# An antibody against a DUF3168 protein

A single histidine stood out in the target site, carried on a helix near a loop with two lysines and a helical face of small and hydrophobic side chains. The target was a DUF3168 domain-containing protein from Verrucomicrobiaceae, possibly one domain of a longer chain, and the binder was an antibody Fv. All structures and binding changes described here were computed by a predictive model rather than measured.

Target sequence: MDSIELLKWFVATVNAEGTLHELKGKIFPDVAQEGTDNPCLVYQLVSSVGEPTVDEGPARDGTLAYQIRIYGPSRKSANGLREAFRQKFEGMEPVAIGGGQIIEGSAWGELADTFDPGTKDYGALGVIEFHLRKR

Starting antibody: VH: QVQLKQSGPGLVQPGGSLSITCTVSGFPLTGTNDHWVRQSPGKGLEWLGVIIQLDVTFYNTPFTSRLSINKDNSKSQVFFKMNSLQSNDTAIYYCARMVYKGTDIDTYWGQGTLVTVSA VL: DIQMTQSPVILSVSPGERVSFSCRASQSISKPVHWYQQRTNGSPRLLIKYASTLDSGIPSRFSGSGSGTDFTLSINSVESEDIADYYCQQDYGYPYTFGAGTKLELK

Predicted complex (target, then binder):
């Protein structure tokens, strides 16, 4: 499965979603860019699983899971954006993306709230799984 | 200090192509949003499109078939190309950079490029 | 697409007067509305961001307000240097859209 095409679609989709407008331009891999203040979103690949094909070569179906860390200036801000993210991405309908791939669906799981007392960042965490098929 | 410098004015024949290069100094290109806007007497300010991270682009609907925005991070350049120009595409074309800083934004504009499509 | 409707088209005032510029969005968009000043032969200059926050270096006579659909830019005492066109712009969603502008002129 080609994760760059999924990431291109993901970045485009978050930037275009009106209920997530506070995250526009502040979507980062792994760690937030220096000088970025809240709100922002950090994504990190935590699992990439293809369905094994012993006699057919590379997997045509797979699951990519990303940890999503949404930081806000308050608990209300961070958790509100996490809820808006869930409403946009959980249980999504199939959609075609680049590389001849289709997102068949998605699953969302909330993780713990976090707080960094040094930076005073309120974190709202979750995991989004995307279920992919290549045509 | 951030500066956006656009390539000079252009005269385009009907049906021709427009290319504008925006050179950005004082900022790394990575992680930024670079927009294109034009201004004409008939339509005022009109947003044309943007290139964001991962070279993802959004184009305003009327331009999707004829507009291409690309960038070269090693040269700190953003490229605007539009095909099939007609007289109503005569306008001043701007590149603009938006930098989001927490709950704040900074915007930086190029000097503008006058493009005339001769009848 | 979100339409931004500005009114009036022209404001004619005497120096020292208070003026207000109106901008109405075609749907509720919370606060990602920005105001720009454009002087003759100049590029647009950001004045107010997120409906009400002054950009750095903008004189305190400028102010902004609004949320949802109705947004206002105000100058509490107009000076001659304020002669310009003023535009509102939303970046709530793509495509971004501008109002048609309001011209400020002195009597």
């Amino acid at each position: 499965m080609d994760s760059i095409e999924l990431l291109k679609w993901f970045v485009a989709t978050v930037n275009a979603e009106g209920t997530l407008h506070e995250l526009k331009g502040k979507i980062f891999p792994d760690v937030a860019q220096e000088g970025t203040d809240n709100p922002c979103l950090v994504y990190q690949l935590v699992s990439s699983v293809g369905e094994p094909t012993v006699d057919e070569g590379p997997a045509r179906d797979g699951t990519l899971a990303y940890q999503i860390r949404i930081y806000g200036p308050s608990r209300k801000s961070a958790n509100g954006l996490r809820e808006a993210f869930r409403q946009k991405f959980e249980g999504m309908e199939p959609v075609a993306i680049g590389g001849g791939q289709i997102i068949e669906g998605s699953a969302w799981g909330e993780l713990a709230d976090t707080f960094d007392p040094g930076t005073k960042d309120y974190g709202a965490l979750g995991v989004i799984e995307f279920h992919l098929r290549k045509r | 200090q951030v500066q956006l410098k656009q390539s000079g004015p252009g005269l385009v024949q009907p049906g021709g192509s427009l290319s504008i290069t925006c050179t950005v100094s004082g900022f790394p290109l990575t992680g930024t949003n670079d927009h294109w806007v034009r201004q004409s007497p008939g339509k005022g300010l009109e947003w044309l499109g943007v290139i964001i991270q991962l070279d993802v682009t959004f184009y305003n609907t009327p331009f999707t078939s004829r507009l291409s925005i690309n960038k070269d991070n090693s040269k700190s350049q953003v490229f605007f190309k539009m095909n099939s120009l007609q007289s109503n595409d005569t306008a001043i074309y701007y590149c603009a950079r938006m930098v989001y800083k927490g709950t704040d934004i900074d915007t930086y504009w190029g000097q503008g490029t006058l493009v005339t499509v001769s009848a | 697409d979100i339409q931004m409707t500005q009114s009036p088209v022209i404001l004619s005032v005497s120096p020292g007067e208070r003026v207000s510029f109106s901008c109405r969005a075609s749907q509720s968009i919370s606060k990602p509305v920005h105001w720009y000043q454009q002087r003759t032969n100049g590029s647009p200059r950001l004045l107010i961001k997120y409906a009400s926050t002054l950009d750095s270096g903008i004189p305190s006579r400028f102010s902004g307000s609004g949320s949802g659909t109705d947004f206002t830019l105000s100058i509490n005492s107009v000076e001659s240097e304020d002669i310009a066109d003023y535009y509102c712009q939303q970046d709530y969603g793509y495509p971004y859209t501008f109002g048609a502008g309001t011209k400020l002129e002195l009597k």

Residues were numbered sequentially along each chain, not by an antibody convention. Antibody residues are marked heavy-chain or light-chain. At the start, the heavy-chain CDR-H2 loop covered the target helix running through Leu7 to Ala16, CDR-H3 lay against target Lys24 to Lys26, and the light chain reached target His21. Each mutant was built on the running best and compared with it.

## The CDR-H2 and CDR-H3 loops

Once heavy-chain Gly102Ser was introduced, the antibody was predicted to bind about as before. The glycine, in CDR-H3, had made a backbone hydrogen bond to target Lys26, whereas serine rested against target Asp37. One contact apparently offset the other, and glycine was kept.

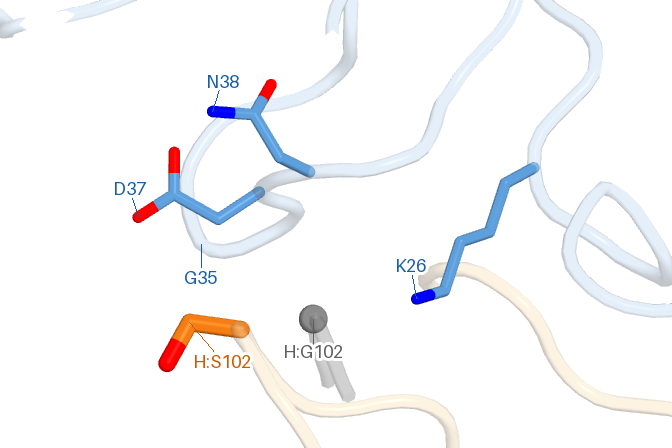
Heavy-chain Gly102Ser near target Lys26 and Asp37, with the old side chain in gray, the new one in orange and target residues in blue. Only one of the repeated predictions is pictured each time, with dashes for its possible hydrogen bonds; the text goes by what most predictions agree on, which may be fewer bonds.

With heavy-chain Val56Ile in place, predicted binding rose. Valine in CDR-H2 had packed against target Lys8 and Ala12, and isoleucine kept both while also reaching Val11. Its extra carbon probably filled a little more of this hydrophobic surface. The mutant became the running best.

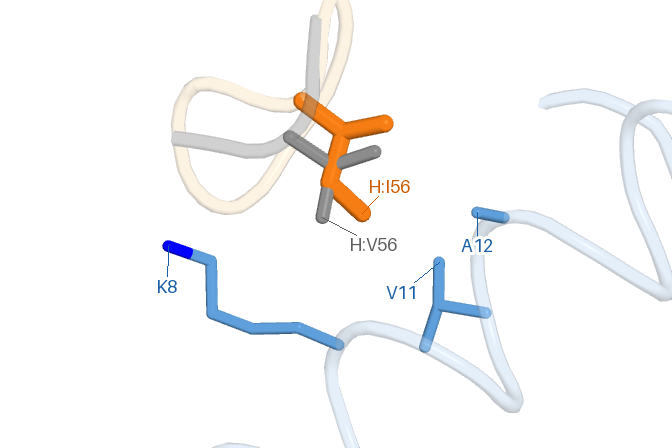
Heavy-chain Val56Ile beside target Lys8, Val11 and Ala12.

When the antibody carried heavy-chain Ile56Leu, its expected affinity fell sharply. No reliable model of the complex emerged, so the fate of the contacts with target Lys8, Val11 and Ala12 was unknown. Leucine has the same atoms as isoleucine but branches farther from the backbone, which suggested that shape mattered here. Isoleucine stayed.

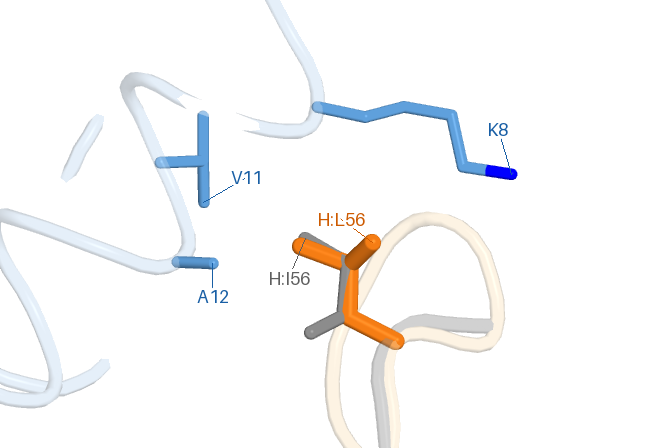
Heavy-chain Ile56Leu, overlaid on the earlier pose, with target Lys8, Val11 and Ala12.

After heavy-chain Tyr100Gln was made, the antibody was modelled to bind much as it had. In the running best this CDR-H3 tyrosine lay against target Lys24. Glutamine lay against Lys26 instead, and heavy-chain Thr30 lost its hydrogen bond to target Gln33. An aromatic ring seemed dispensable, but the substitution offered no gain and was dropped.

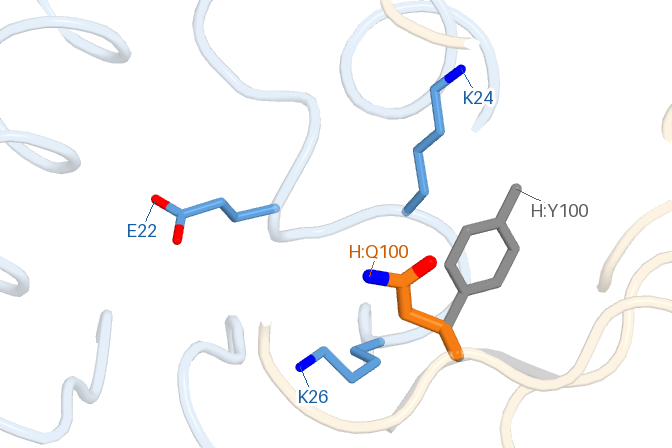
Heavy-chain Tyr100Gln among target Glu22, Lys24 and Lys26.

With heavy-chain Ile56Leu + Phe58Val, predicted binding dropped steeply. The original pair had covered target Lys8, Val11, Ala12 and Ala16, but the mutant could not be placed with confidence. Leucine alone had done similar damage, so nothing separate could be learned about valine. Neither was retained.

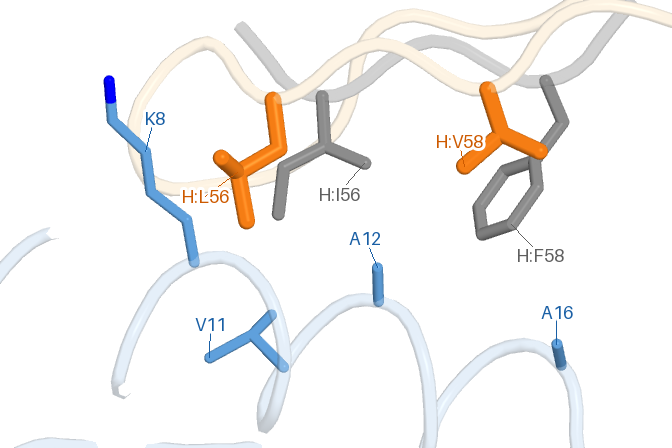
Heavy-chain Ile56Leu + Phe58Val along target Lys8, Val11, Ala12 and Ala16.

Given heavy-chain Ile56Val + Tyr100Phe, the antibody's computed affinity fell. Phenylalanine packed against target Gly25 as well as Lys24, but valine no longer reached target Val11, and heavy-chain Leu54 lost that contact too. Uncovering Val11 was a plausible cause, given the earlier gain from isoleucine, though phenylalanine could have contributed. The running best stood.

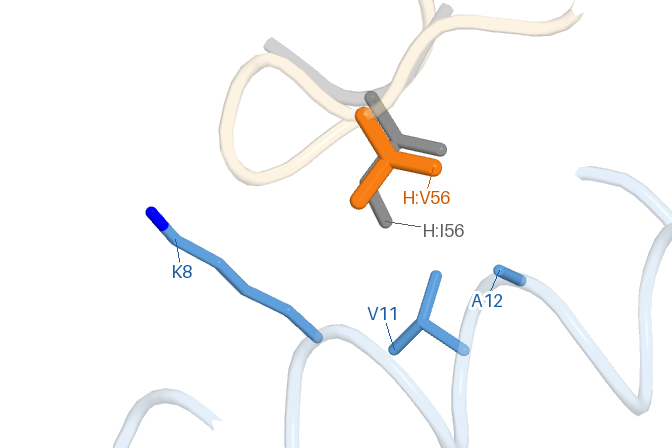
Heavy-chain Ile56Val beside target Lys8, Val11 and Ala12.

## Around target His21, Lys8 and Lys26

Once light-chain Ser30Tyr was introduced, the antibody was predicted to bind far more loosely. The CDR-L1 serine had only grazed target His21, and the tyrosine mutant gave no trustworthy pose. The large ring may have crowded this edge, although no contacts were available to show it. Serine was kept.

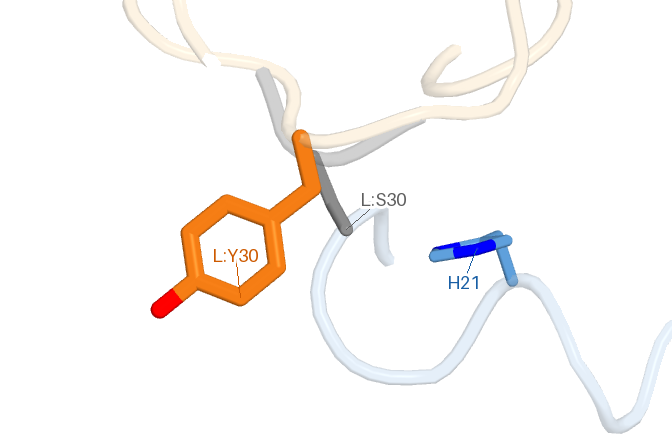
Light-chain Ser30Tyr, overlaid on the earlier pose, next to target His21.

With heavy-chain Leu54Tyr + Gly102Leu in place, modelled binding fell heavily. Leucine had packed against target Lys8 and Val11, and the glycine backbone had bonded to target Lys26. Both substitutions added bulk at close contacts, but the resulting complex was too uncertain to reveal whether either clashed. Both were discarded.

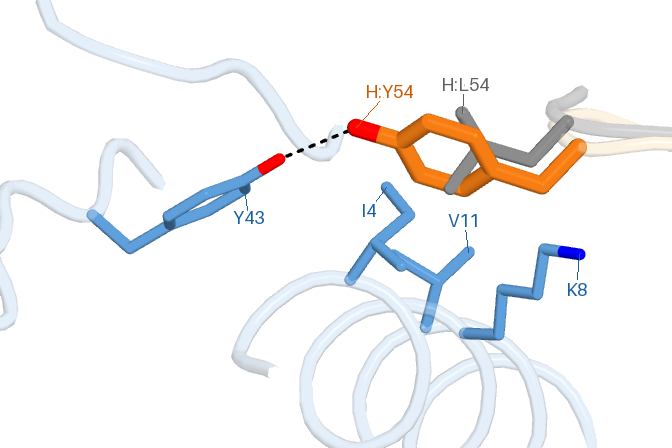
Heavy-chain Leu54Tyr near target Ile4, Lys8, Val11 and Tyr43.

When the antibody carried heavy-chain Lys101Arg + light-chain Pro32Tyr, its expected affinity rose. Arginine, like lysine, merely brushed target Lys26 and Asp37. Tyrosine took over proline's packing against target His21, which also gained contacts with light-chain Tyr50 and Asp91, including a hydrogen bond from the latter's backbone. Hydrogen bonds to target Lys24, Lys26 and Gln33 were lost. Closer enclosure of the histidine may have outweighed those losses, but the two substitutions were not tested apart. This mutant became the running best.

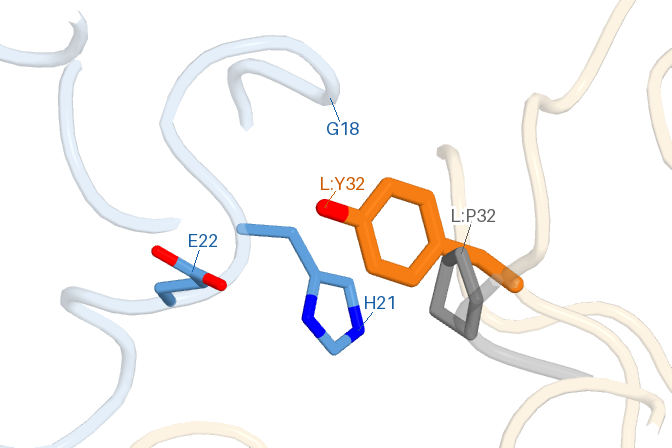
Light-chain Pro32Tyr beside target Gly18, His21 and Glu22.

After heavy-chain Leu29Pro + light-chain Tyr32Pro were made, the antibody was predicted to bind more loosely. Neither leucine nor proline at the CDR-H1 position touched the target steadily. The light-chain proline still met target His21, as light-chain Tyr92 now did, and the backbone bonds to target Lys24 and Lys26 returned, but the histidine lost light-chain Tyr50 and Asp91. Either that exchange or a proline straining CDR-H1 could have been responsible. The pair was set aside.

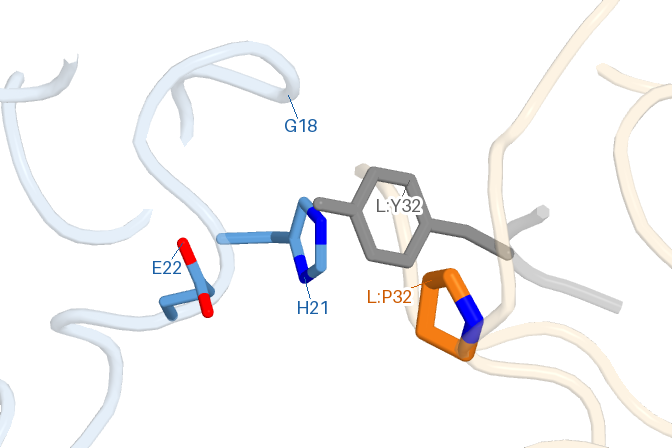
Light-chain Tyr32Pro beside target Gly18, His21 and Glu22.

## CDR-L3 and target Lys24

With light-chain Tyr96Asp in place, predicted binding rose. Tyrosine had hydrogen-bonded to target Lys24, which the shorter aspartate only just reached. The backbone of light-chain Asp91 regained its bond to that lysine, while light-chain Tyr94 lost one to target Asn15. The contacts alone did not explain the gain, but a negative charge near the positive lysine was a reasonable explanation. The mutant became the running best.

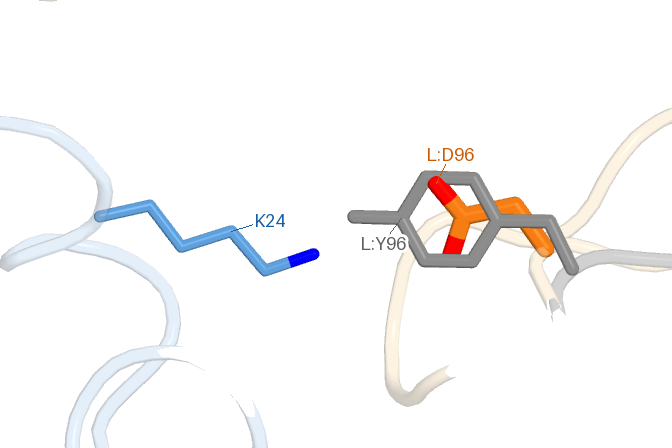
Light-chain Tyr96Asp next to target Lys24.

## CDR-L1 and the other loops

Given heavy-chain Phe58Tyr + light-chain Tyr32Val, the antibody's computed affinity fell sharply. The new tyrosine kept the packing on target Ala12 and Ala16 and added a hydrogen bond to the Ala12 backbone. Valine still touched target His21, which traded a hydrogen bond with light-chain Asp91 for one with light-chain Tyr50. Heavy-chain Tyr100 also reached the histidine, and heavy-chain Gln53 packed against target Ile27. These contacts did not account for so large a loss, a reminder that an added hydrogen bond need not improve a design. Neither substitution was kept.

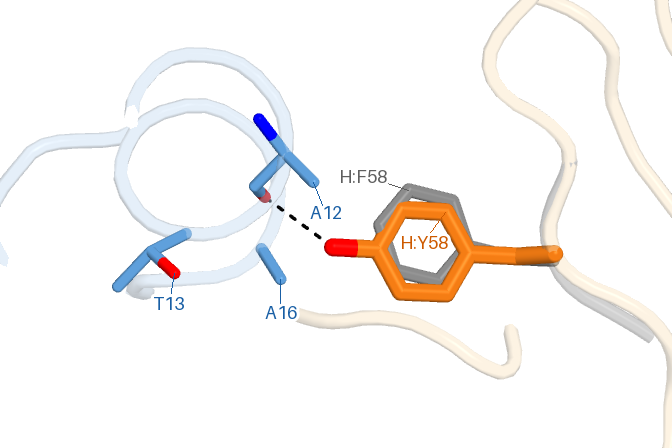
Heavy-chain Phe58Tyr over target Ala12, Thr13 and Ala16.

Once light-chain Tyr32Thr + Tyr92Asn were introduced, the antibody was predicted to bind about as before. The smaller side chains kept their respective contacts with target His21 and Gly18. The histidine lost light-chain Tyr50 and its hydrogen bonds to light-chain Asp91, but light-chain Asp96 formed a salt bridge with target Lys24, and heavy-chain Tyr100 spread onto target Gly25 and Lys26. Gains on the lysine loop seemed to balance losses at the histidine, and the running best was unchanged.

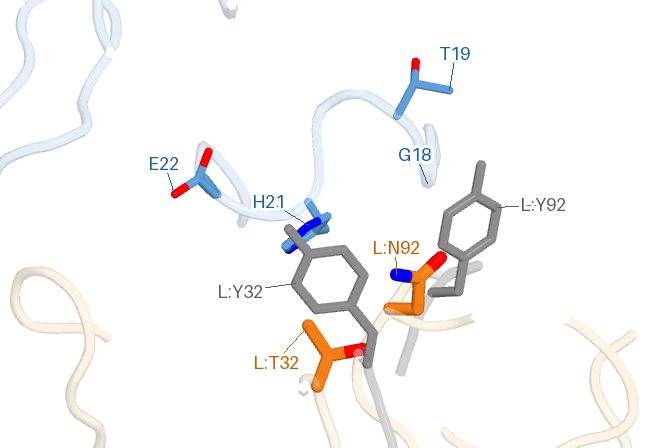
Light-chain Tyr32Thr + Tyr92Asn near target Gly18, Thr19, His21 and Glu22.

With heavy-chain Gly31Asn + light-chain Tyr32Pro in place, modelled binding rose. The CDR-H1 glycine had scarcely touched target Gly25, whereas asparagine hydrogen-bonded to its backbone and packed against target Phe28. Proline stayed against target His21, which again lost light-chain Tyr50 and the bonds to light-chain Asp91. That aspartate now packed against target Lys24, and heavy-chain Tyr100 against target Gly25 and Lys26. The asparagine's new contacts offered a likely explanation, though its effect was not isolated. Both substitutions were carried forward.

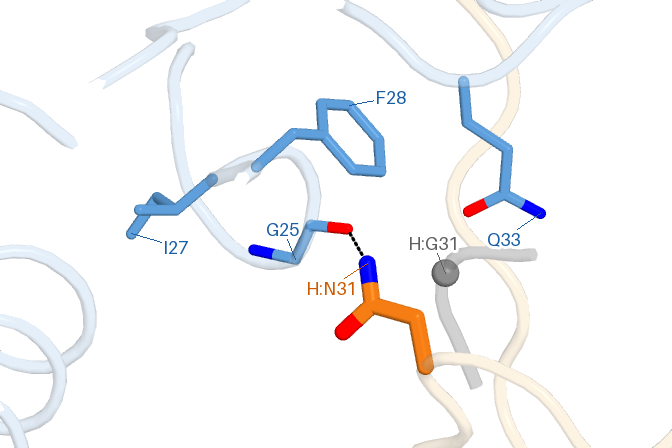
Heavy-chain Gly31Asn, with the old antibody overlaid on the new pose, near target Gly25, Ile27, Phe28 and Gln33.

## The whole interface

This last mutant was the best overall, with a confidently modelled interface and far stronger predicted binding than the starting antibody. It differed by heavy-chain Gly31Asn + Val56Ile + Lys101Arg and light-chain Tyr96Asp.

Final antibody: VH: QVQLKQSGPGLVQPGGSLSITCTVSGFPLTNTNDHWVRQSPGKGLEWLGVIIQLDITFYNTPFTSRLSINKDNSKSQVFFKMNSLQSNDTAIYYCARMVYRGTDIDTYWGQGTLVTVSA VL: DIQMTQSPVILSVSPGERVSFSCRASQSISKPVHWYQQRTNGSPRLLIKYASTLDSGIPSRFSGSGSGTDFTLSINSVESEDIADYYCQQDYGYPDTFGAGTKLELK

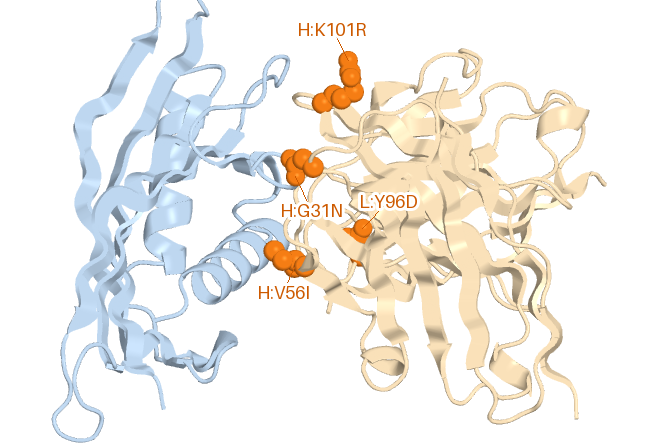
The final complex, with the target in pale blue, the antibody in pale orange and side chains that differ from the start as orange spheres.

The predictions favored a closely fitted hydrophobic cover for the target helix from Leu7 to Ala16, supplied by heavy-chain Ile52, Leu54, Ile56 and Phe58. At heavy-chain position 56, isoleucine did better than valine and much better than leucine. They also favored negative charge beside target Lys24, which finally formed salt bridges with light-chain Asp91 and Asp96. Polar heavy-chain residues secured the neighboring stretch, with Asn31 and Gln53 bonding to the backbone of target Gly25 and Ile27, Thr30 to target Gln33, and the Gly102 backbone to target Lys26.

Target His21 was contacted by every residue tried at light-chain position 32, with no clear preference established, and heavy-chain position 100 tolerated glutamine. The clearest substitutions to avoid were heavy-chain Ile56Leu and light-chain Ser30Tyr. Added bulk at heavy-chain positions 54 and 102, and replacements of heavy-chain Phe58, also warranted caution, although they were tested only in combinations.